How does a small protein hold on to a surface that mixes aromatic rings, lysines and polar backbone groups? Rings invite greasy neighbors, while charged and polar groups need partners to replace the water they lose. That is the problem posed by our site on the mutator protein MutT4 from Atribacterota, and we approach it with a 71-residue minibinder.

The target sequence: MNITNVQACGGIVRKFEGQNQYILLIRKKNSPLWTLPKGHQENHESDQETAIREVQEETGYQCNIEKTAGEIKFQYQKNGQSFFERVKYFVMIPENNINAFDTEEIEEVRWVEIKEAKNFLFYQNEKDLIQIIIEKKF

The starting binder: SETITITITVDSDASGPAARRQALREARDILGDVVDDALVALALKAILKALEPEEETDDGQRTFTYTVTLD

The two are predicted to dock like this:
Amino acid sequence: MNITNVQACGGIVRKFEGQNQYILLIRKKNSPLWTLPKGHQENHESDQETAIREVQEETGYQCNIEKTAGEIKFQYQKNGQSFFERVKYFVMIPENNINAFDTEEIEEVRWVEIKEAKNFLFYQNEKDLIQIIIEKKF
Amino acid sequence: SETITITITVDSDASGPAARRQALREARDILGDVVDDALVALALKAILKALEPEEETDDGQRTFTYTVTLD
């Protein structure tokens, strides 16, 4: 039985206003859930290229990679087929906003103060990533 | 109909209740990512809270298996 490998990449897009640090969250259409931008890797992309593309598509921001934030790995079966998935996150800095996020998939994009982000985020693994950034003073 | 099975392994040094809470938390995150539909993810979160996972302990690890069927 074959294991299907899945790679996804996402971004913690941040900016500072004085001593306050803000990160960018998304909410998909037909969803009450706030999440970090991420998506699946396409053919021949590096992990960094995937993160940059998905962040631009979902938030409208063109970003540069600052550093690796973390990676989560998990396995599951779907109708008897086994999957191994990796989701890699990067800390990213926006260089410009092209205002062209995917309005067919995304309802809202919001800058949220990082200490409040865990009150918005739905998934515990994303909350944990943000907490690491706070604790290490990235 | 789809059947999704999630197996979580936790270090057995954690207490039984703590290990189970961690497994539930991880399973919910994985299901939410897999289904890629917020309303379905919320429904499954409620279902997982109510389920009793299959549990095994072997070689110093606890393994929790959640099986969910989508119609």

Every structure and binding effect here is a computed estimate that experiments would have to confirm.

## Trial 1: V34F+K45Q

Bearing V34F+K45Q, the binder is predicted to bind far less strongly. In the starting design, its Val34, on the first helix, rests against the target's Tyr76, and its Lys45, on the second, against the target's Phe122. The variant cannot be placed with confidence. A bulky ring at 34 may crowd the interface, but we cannot separate the two swaps.

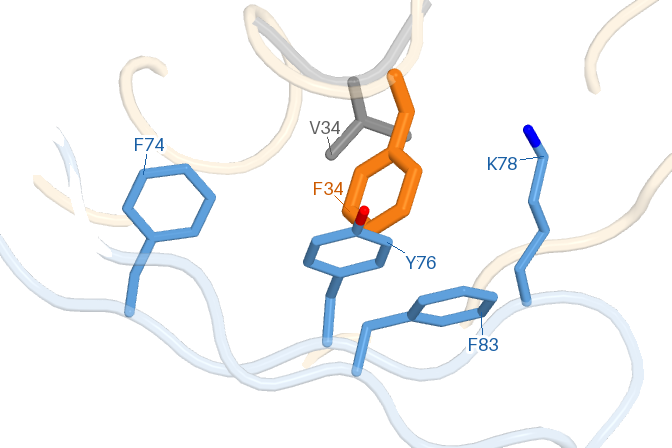
V34F laid onto the earlier design's pose near target Phe74, Tyr76, Lys78 and Phe83, with the old side chain gray, the new one orange and target residues blue. In every panel, a dashed line is a polar contact in that particular model; the discussion ignores those that don't recur across predictions.

## Trial 2: A41L+K45L

For A41L+K45L, the model reports improved binding, and we carry both swaps forward. On the binder's second helix, Ala41 only grazes the target's Tyr123, and Leu41 brushes Leu33 as well. Leu45 takes over the lysine's place against the target's Phe122. Greasy side chains plausibly suit this greasy patch, though neither swap can claim the credit alone.

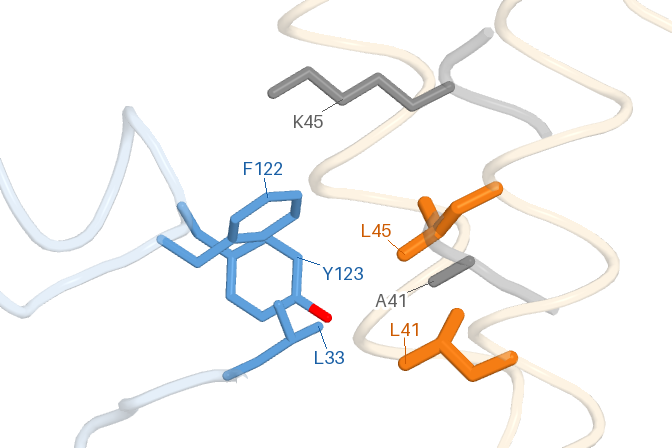
A41L+K45L with target Leu33, Phe122 and Tyr123.

## Trial 3: I30A+A38V

Carrying I30A+A38V, the binder forms a predicted interaction far weaker than that of the best design so far. Its Ile30, on the first helix, lies against the target's Phe74 and Tyr76, while its Ala38 skims the target loop from Lys29 to Ser31. No reliable pose emerges. Alanine may leave a hollow beside the rings, although the branched valine could also contribute.

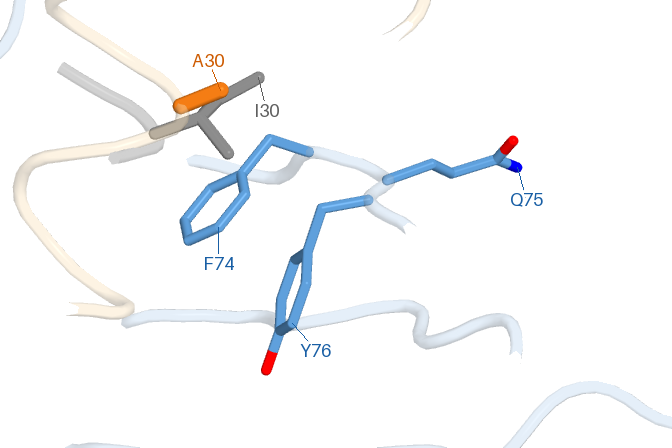
I30A with target Phe74, Gln75 and Tyr76.

## Trial 4: I6E

The I6E variant is dropped, with far worse predicted binding. Ile6, on the binder's first strand, makes only glancing contact with the target's Tyr76, yet glutamate leaves the pose uncertain. Perhaps the isoleucine supports the binder's own fold, where a charge would be costly.

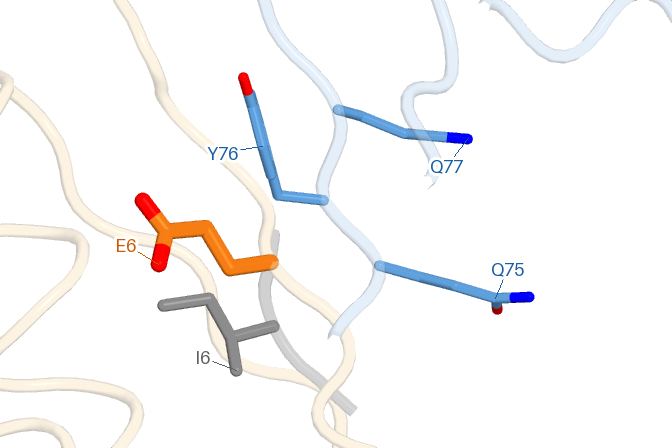
I6E with target Gln75, Tyr76 and Gln77.

## Trial 5: L41Y

Next we model L41Y, and it appears to impair binding severely. Where the binder's Leu41 only brushes the target, tyrosine presses against Leu33, Phe122 and Tyr123, and the binder's Ala38 now meets the target's Ser31. The contacts do not explain the loss, but they warn us that more contact need not mean a better design.

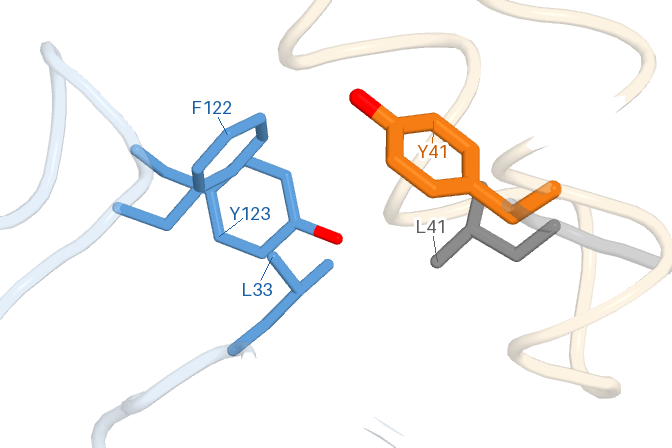
L41Y with target Leu33, Phe122 and Tyr123.

## Trial 6: R25I

With R25I, predicted binding holds about level. On the binder's first helix, arginine grazes the target's Gln124, and isoleucine sits more closely against it. A greasy group probably gains little beside a polar amide. We keep the arginine.

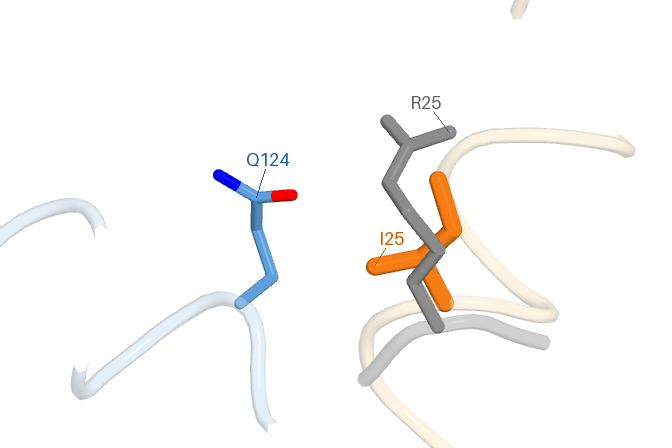
R25I with target Gln124.

## Trial 7: I6Y

Bearing I6Y, the binder is expected to bind far less strongly. The light touch of its Ile6 on the target's Tyr76 gives way to no dependable pose. Both a charge and a large ring fare badly here, which suggests a snug space suited to an aliphatic side chain.

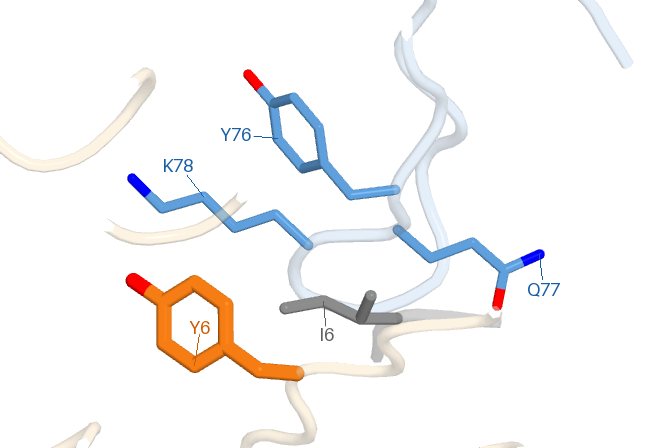
I6Y laid onto the earlier design's pose, with target Tyr76, Gln77 and Lys78.

## Trial 8: D36Q

The model's answer for D36Q is essentially unaltered binding. In the loop between the binder's helices, aspartate and glutamine both make only slight contact with the target's Lys28 and His40. The charge seems to matter little in this design, and Asp36 stays.

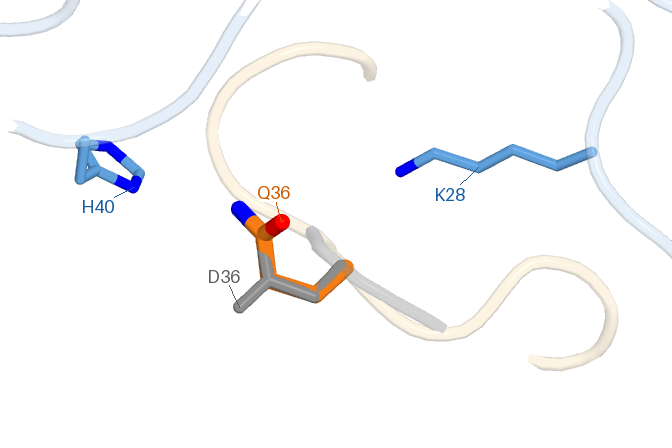
D36Q with target Lys28 and His40.

## Trial 9: D33S+V34L

Carrying D33S+V34L, the binder roughly matches the best design so far in predicted binding. Its Asp33 forms a salt bridge with the target's Lys38 and rests on Phe74, but lies near the like-charged Glu85. Serine keeps the ring contact and trades the bridge for a hydrogen bond to Lys38 involving backbone. The binder's Leu34 reaches the target's Phe74 as well as Tyr76, and its Ala38 meets Asn30, but its Ile30 loses Tyr76. Gains and losses may cancel, and we keep neither swap.

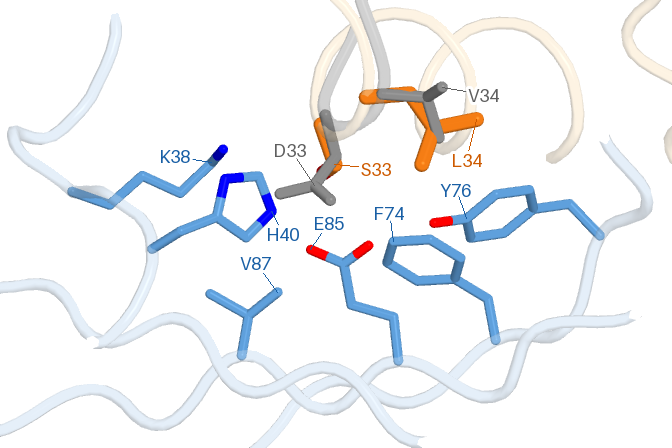
D33S+V34L with target Lys38, His40, Phe74, Tyr76, Glu85 and Val87.

## Trial 10: D33N+E56R

The D33N+E56R variant is a keeper, predicted to bind better. The binder's Asn33 replaces the salt bridge to the target's Lys38 with a hydrogen bond, stays against Phe74, and brings no negative charge near Glu85. Relief of that repulsion is a plausible benefit, though the serine variant also removed the charge without a net gain. Position 56, on the binder's second strand, has no steady target contact before or after, but an indirect contribution remains possible.

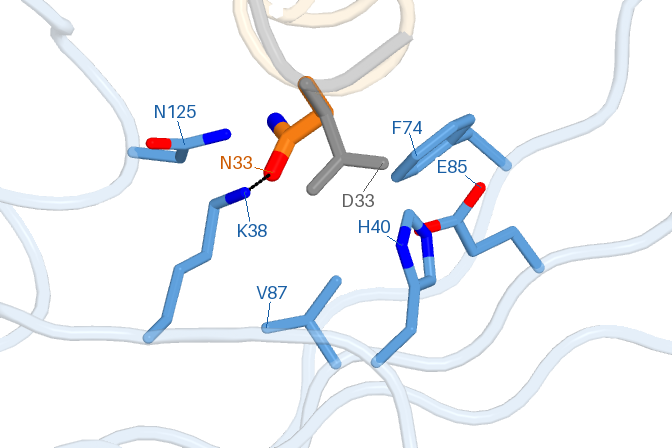
D33N with target Lys38, His40, Phe74, Glu85, Val87 and Asn125.

## Trial 11: A38P

Here we model A38P, and it appears to leave binding much the same. Near the start of the binder's second helix, alanine touches the target's Ser31, and proline adds Lys28 and Asn30. A helix's first turn often tolerates proline, but the wider contact brings no evident reward, so alanine remains.

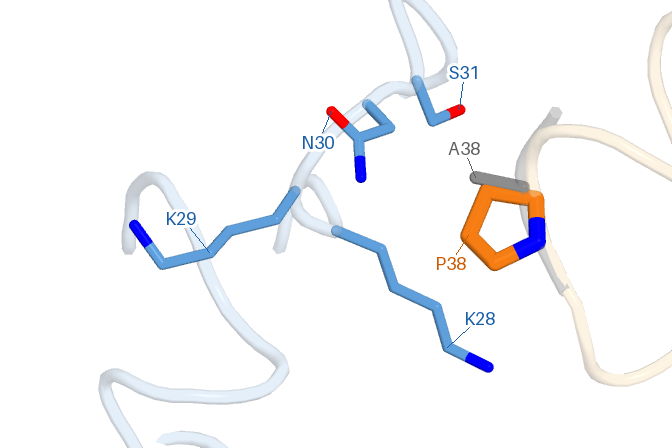
A38P with target Lys28, Lys29, Asn30 and Ser31.

## Trial 12: I30F

With I30F, predicted binding worsens sharply. Phenylalanine meets the same target rings as isoleucine, Phe74 and Tyr76, but the binder's Arg28 loses its hydrogen bond to the backbone of the target's Phe122. The larger side chain may nudge the helix out of position. Together with the alanine variant, this hints that size matters at 30.

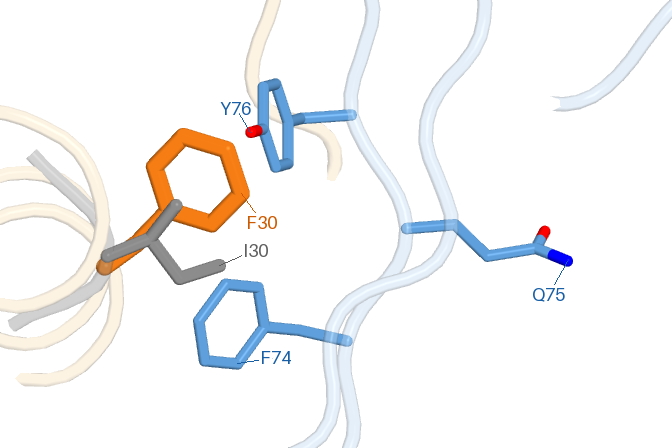
I30F with target Phe74, Gln75 and Tyr76.

## Trial 13: I4N+L42F

Bearing I4N+L42F, the binder is predicted to bind less strongly. Its Phe42 lies on the target's Pro32 and Leu33, just as leucine does. On its first strand, Ile4 grazes the target's Gln77 and Lys78, whereas Asn4 grazes Asn79.

The strand pairing slips by two residues. Backbone hydrogen bonds from the binder's Thr3 and Thr5 to the target's Asn79 and Gln77 now come from Thr5 and Thr7, and the binder's Glu2 loses its salt bridge to the target's Lys78. That slip may explain the loss, though we cannot assign it to one swap.

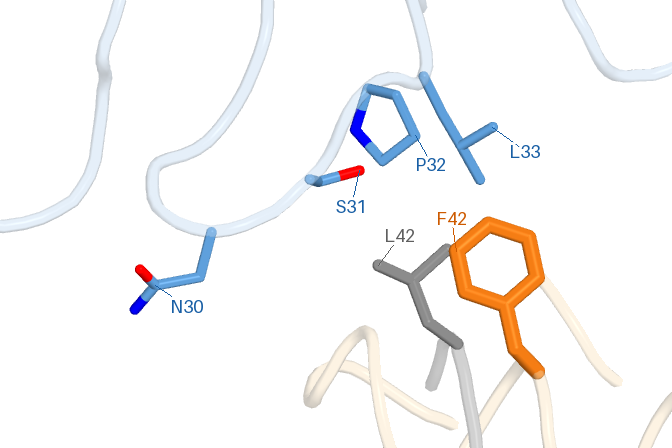
L42F with target Asn30, Ser31, Pro32 and Leu33.

## Trial 14: E2L

For E2L, the model reports improved binding, and we carry it forward. The binder's Glu2 both leans on the target's Lys78 and forms a salt bridge with it, while leucine keeps only the packing. An exposed salt bridge is often worth little, and leucine may better suit the hydrocarbon stem of the lysine.

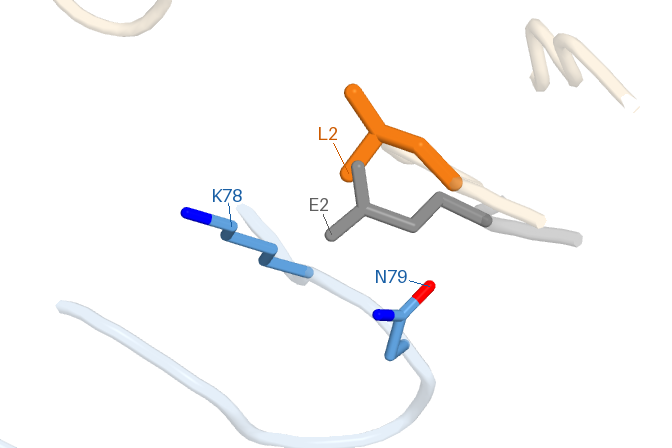
E2L with target Lys78 and Asn79.

## Trial 15: R25Q

Carrying R25Q, the binder forms a predicted interaction about equal to that of the best design so far. Both side chains rest against the target's Gln124. With charged, greasy and neutral polar residues performing alike, this position looks permissive, and Arg25 stays.

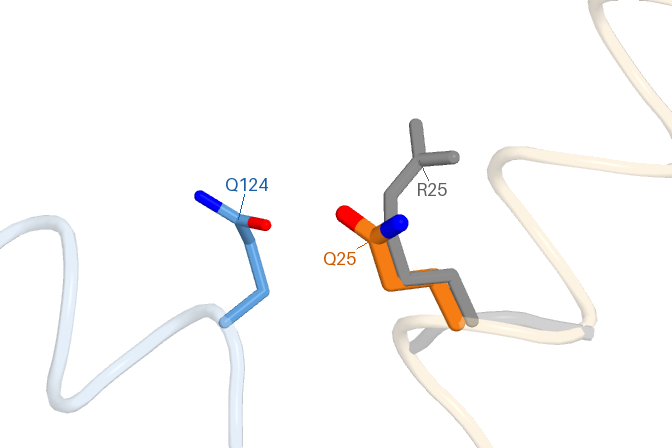
R25Q with target Gln124.

## Trial 16: A38P

The A38P variant, now made with Leu2 in place, brings no clear predicted gain or loss. The binder's alanine touches the target's Asn30, and proline adds Lys28. Once again, extra contact with this polar region seems to earn little, and we keep alanine.

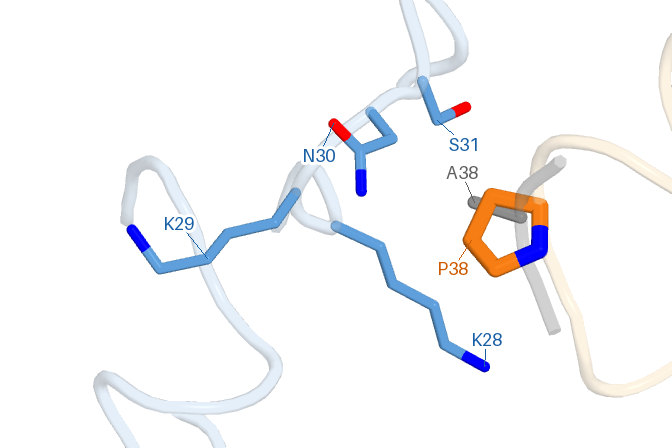
A38P with target Lys28, Lys29, Asn30 and Ser31.

## What this target wants

The best design overall comes from trial 14 and carries E2L+D33N+A41L+K45L+E56R. It is predicted to bind far better than the start, with a confidently modeled interface.

Its sequence: SLTITITITVDSDASGPAARRQALREARDILGNVVDDALVLLALLAILKALEPEERTDDGQRTFTYTVTLD

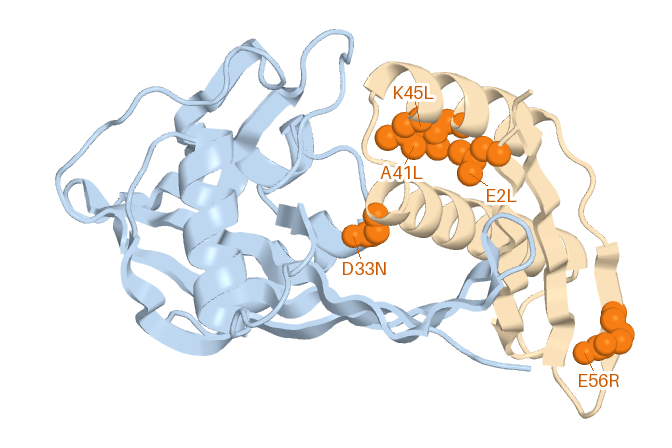
The final complex, with the target pale blue, the binder pale orange and side chains that differ from the start as orange spheres.

The predictions favor a binder strand whose Thr3 and Thr5 pair through backbone with the target's Asn79 and Gln77, with leucine at 2 against the target's Lys78 and isoleucine retained at 4 and 6.

On the binder's first helix, they favor medium aliphatic side chains at 30 and 34 against the target's Phe74 and Tyr76. Beside them sits neutral Asn33, adopted together with Arg56, which in the final model packs against the target's Lys38 and Phe74. The binder's Arg28 and Asp29, never varied, hydrogen-bond to the target's backbone, the first at Phe122 and the second at Gln124 and Asn125.

On the second helix, the predictions favor leucines at 41, 42 and 45, facing the target's Pro32, Leu33 and Phe122 patch. Binder positions 25, 36 and 38 allow some latitude.

What the predictions disfavor is charge at binder position 6 and aromatic bulk at 6, 30 and 41. Paired swaps also cast doubt on phenylalanine at 34 or 42, alanine at 30, valine at 38, asparagine at 4 and glutamine at 45. For all its rings, this surface appears to prefer well-fitted aliphatic side chains to more rings.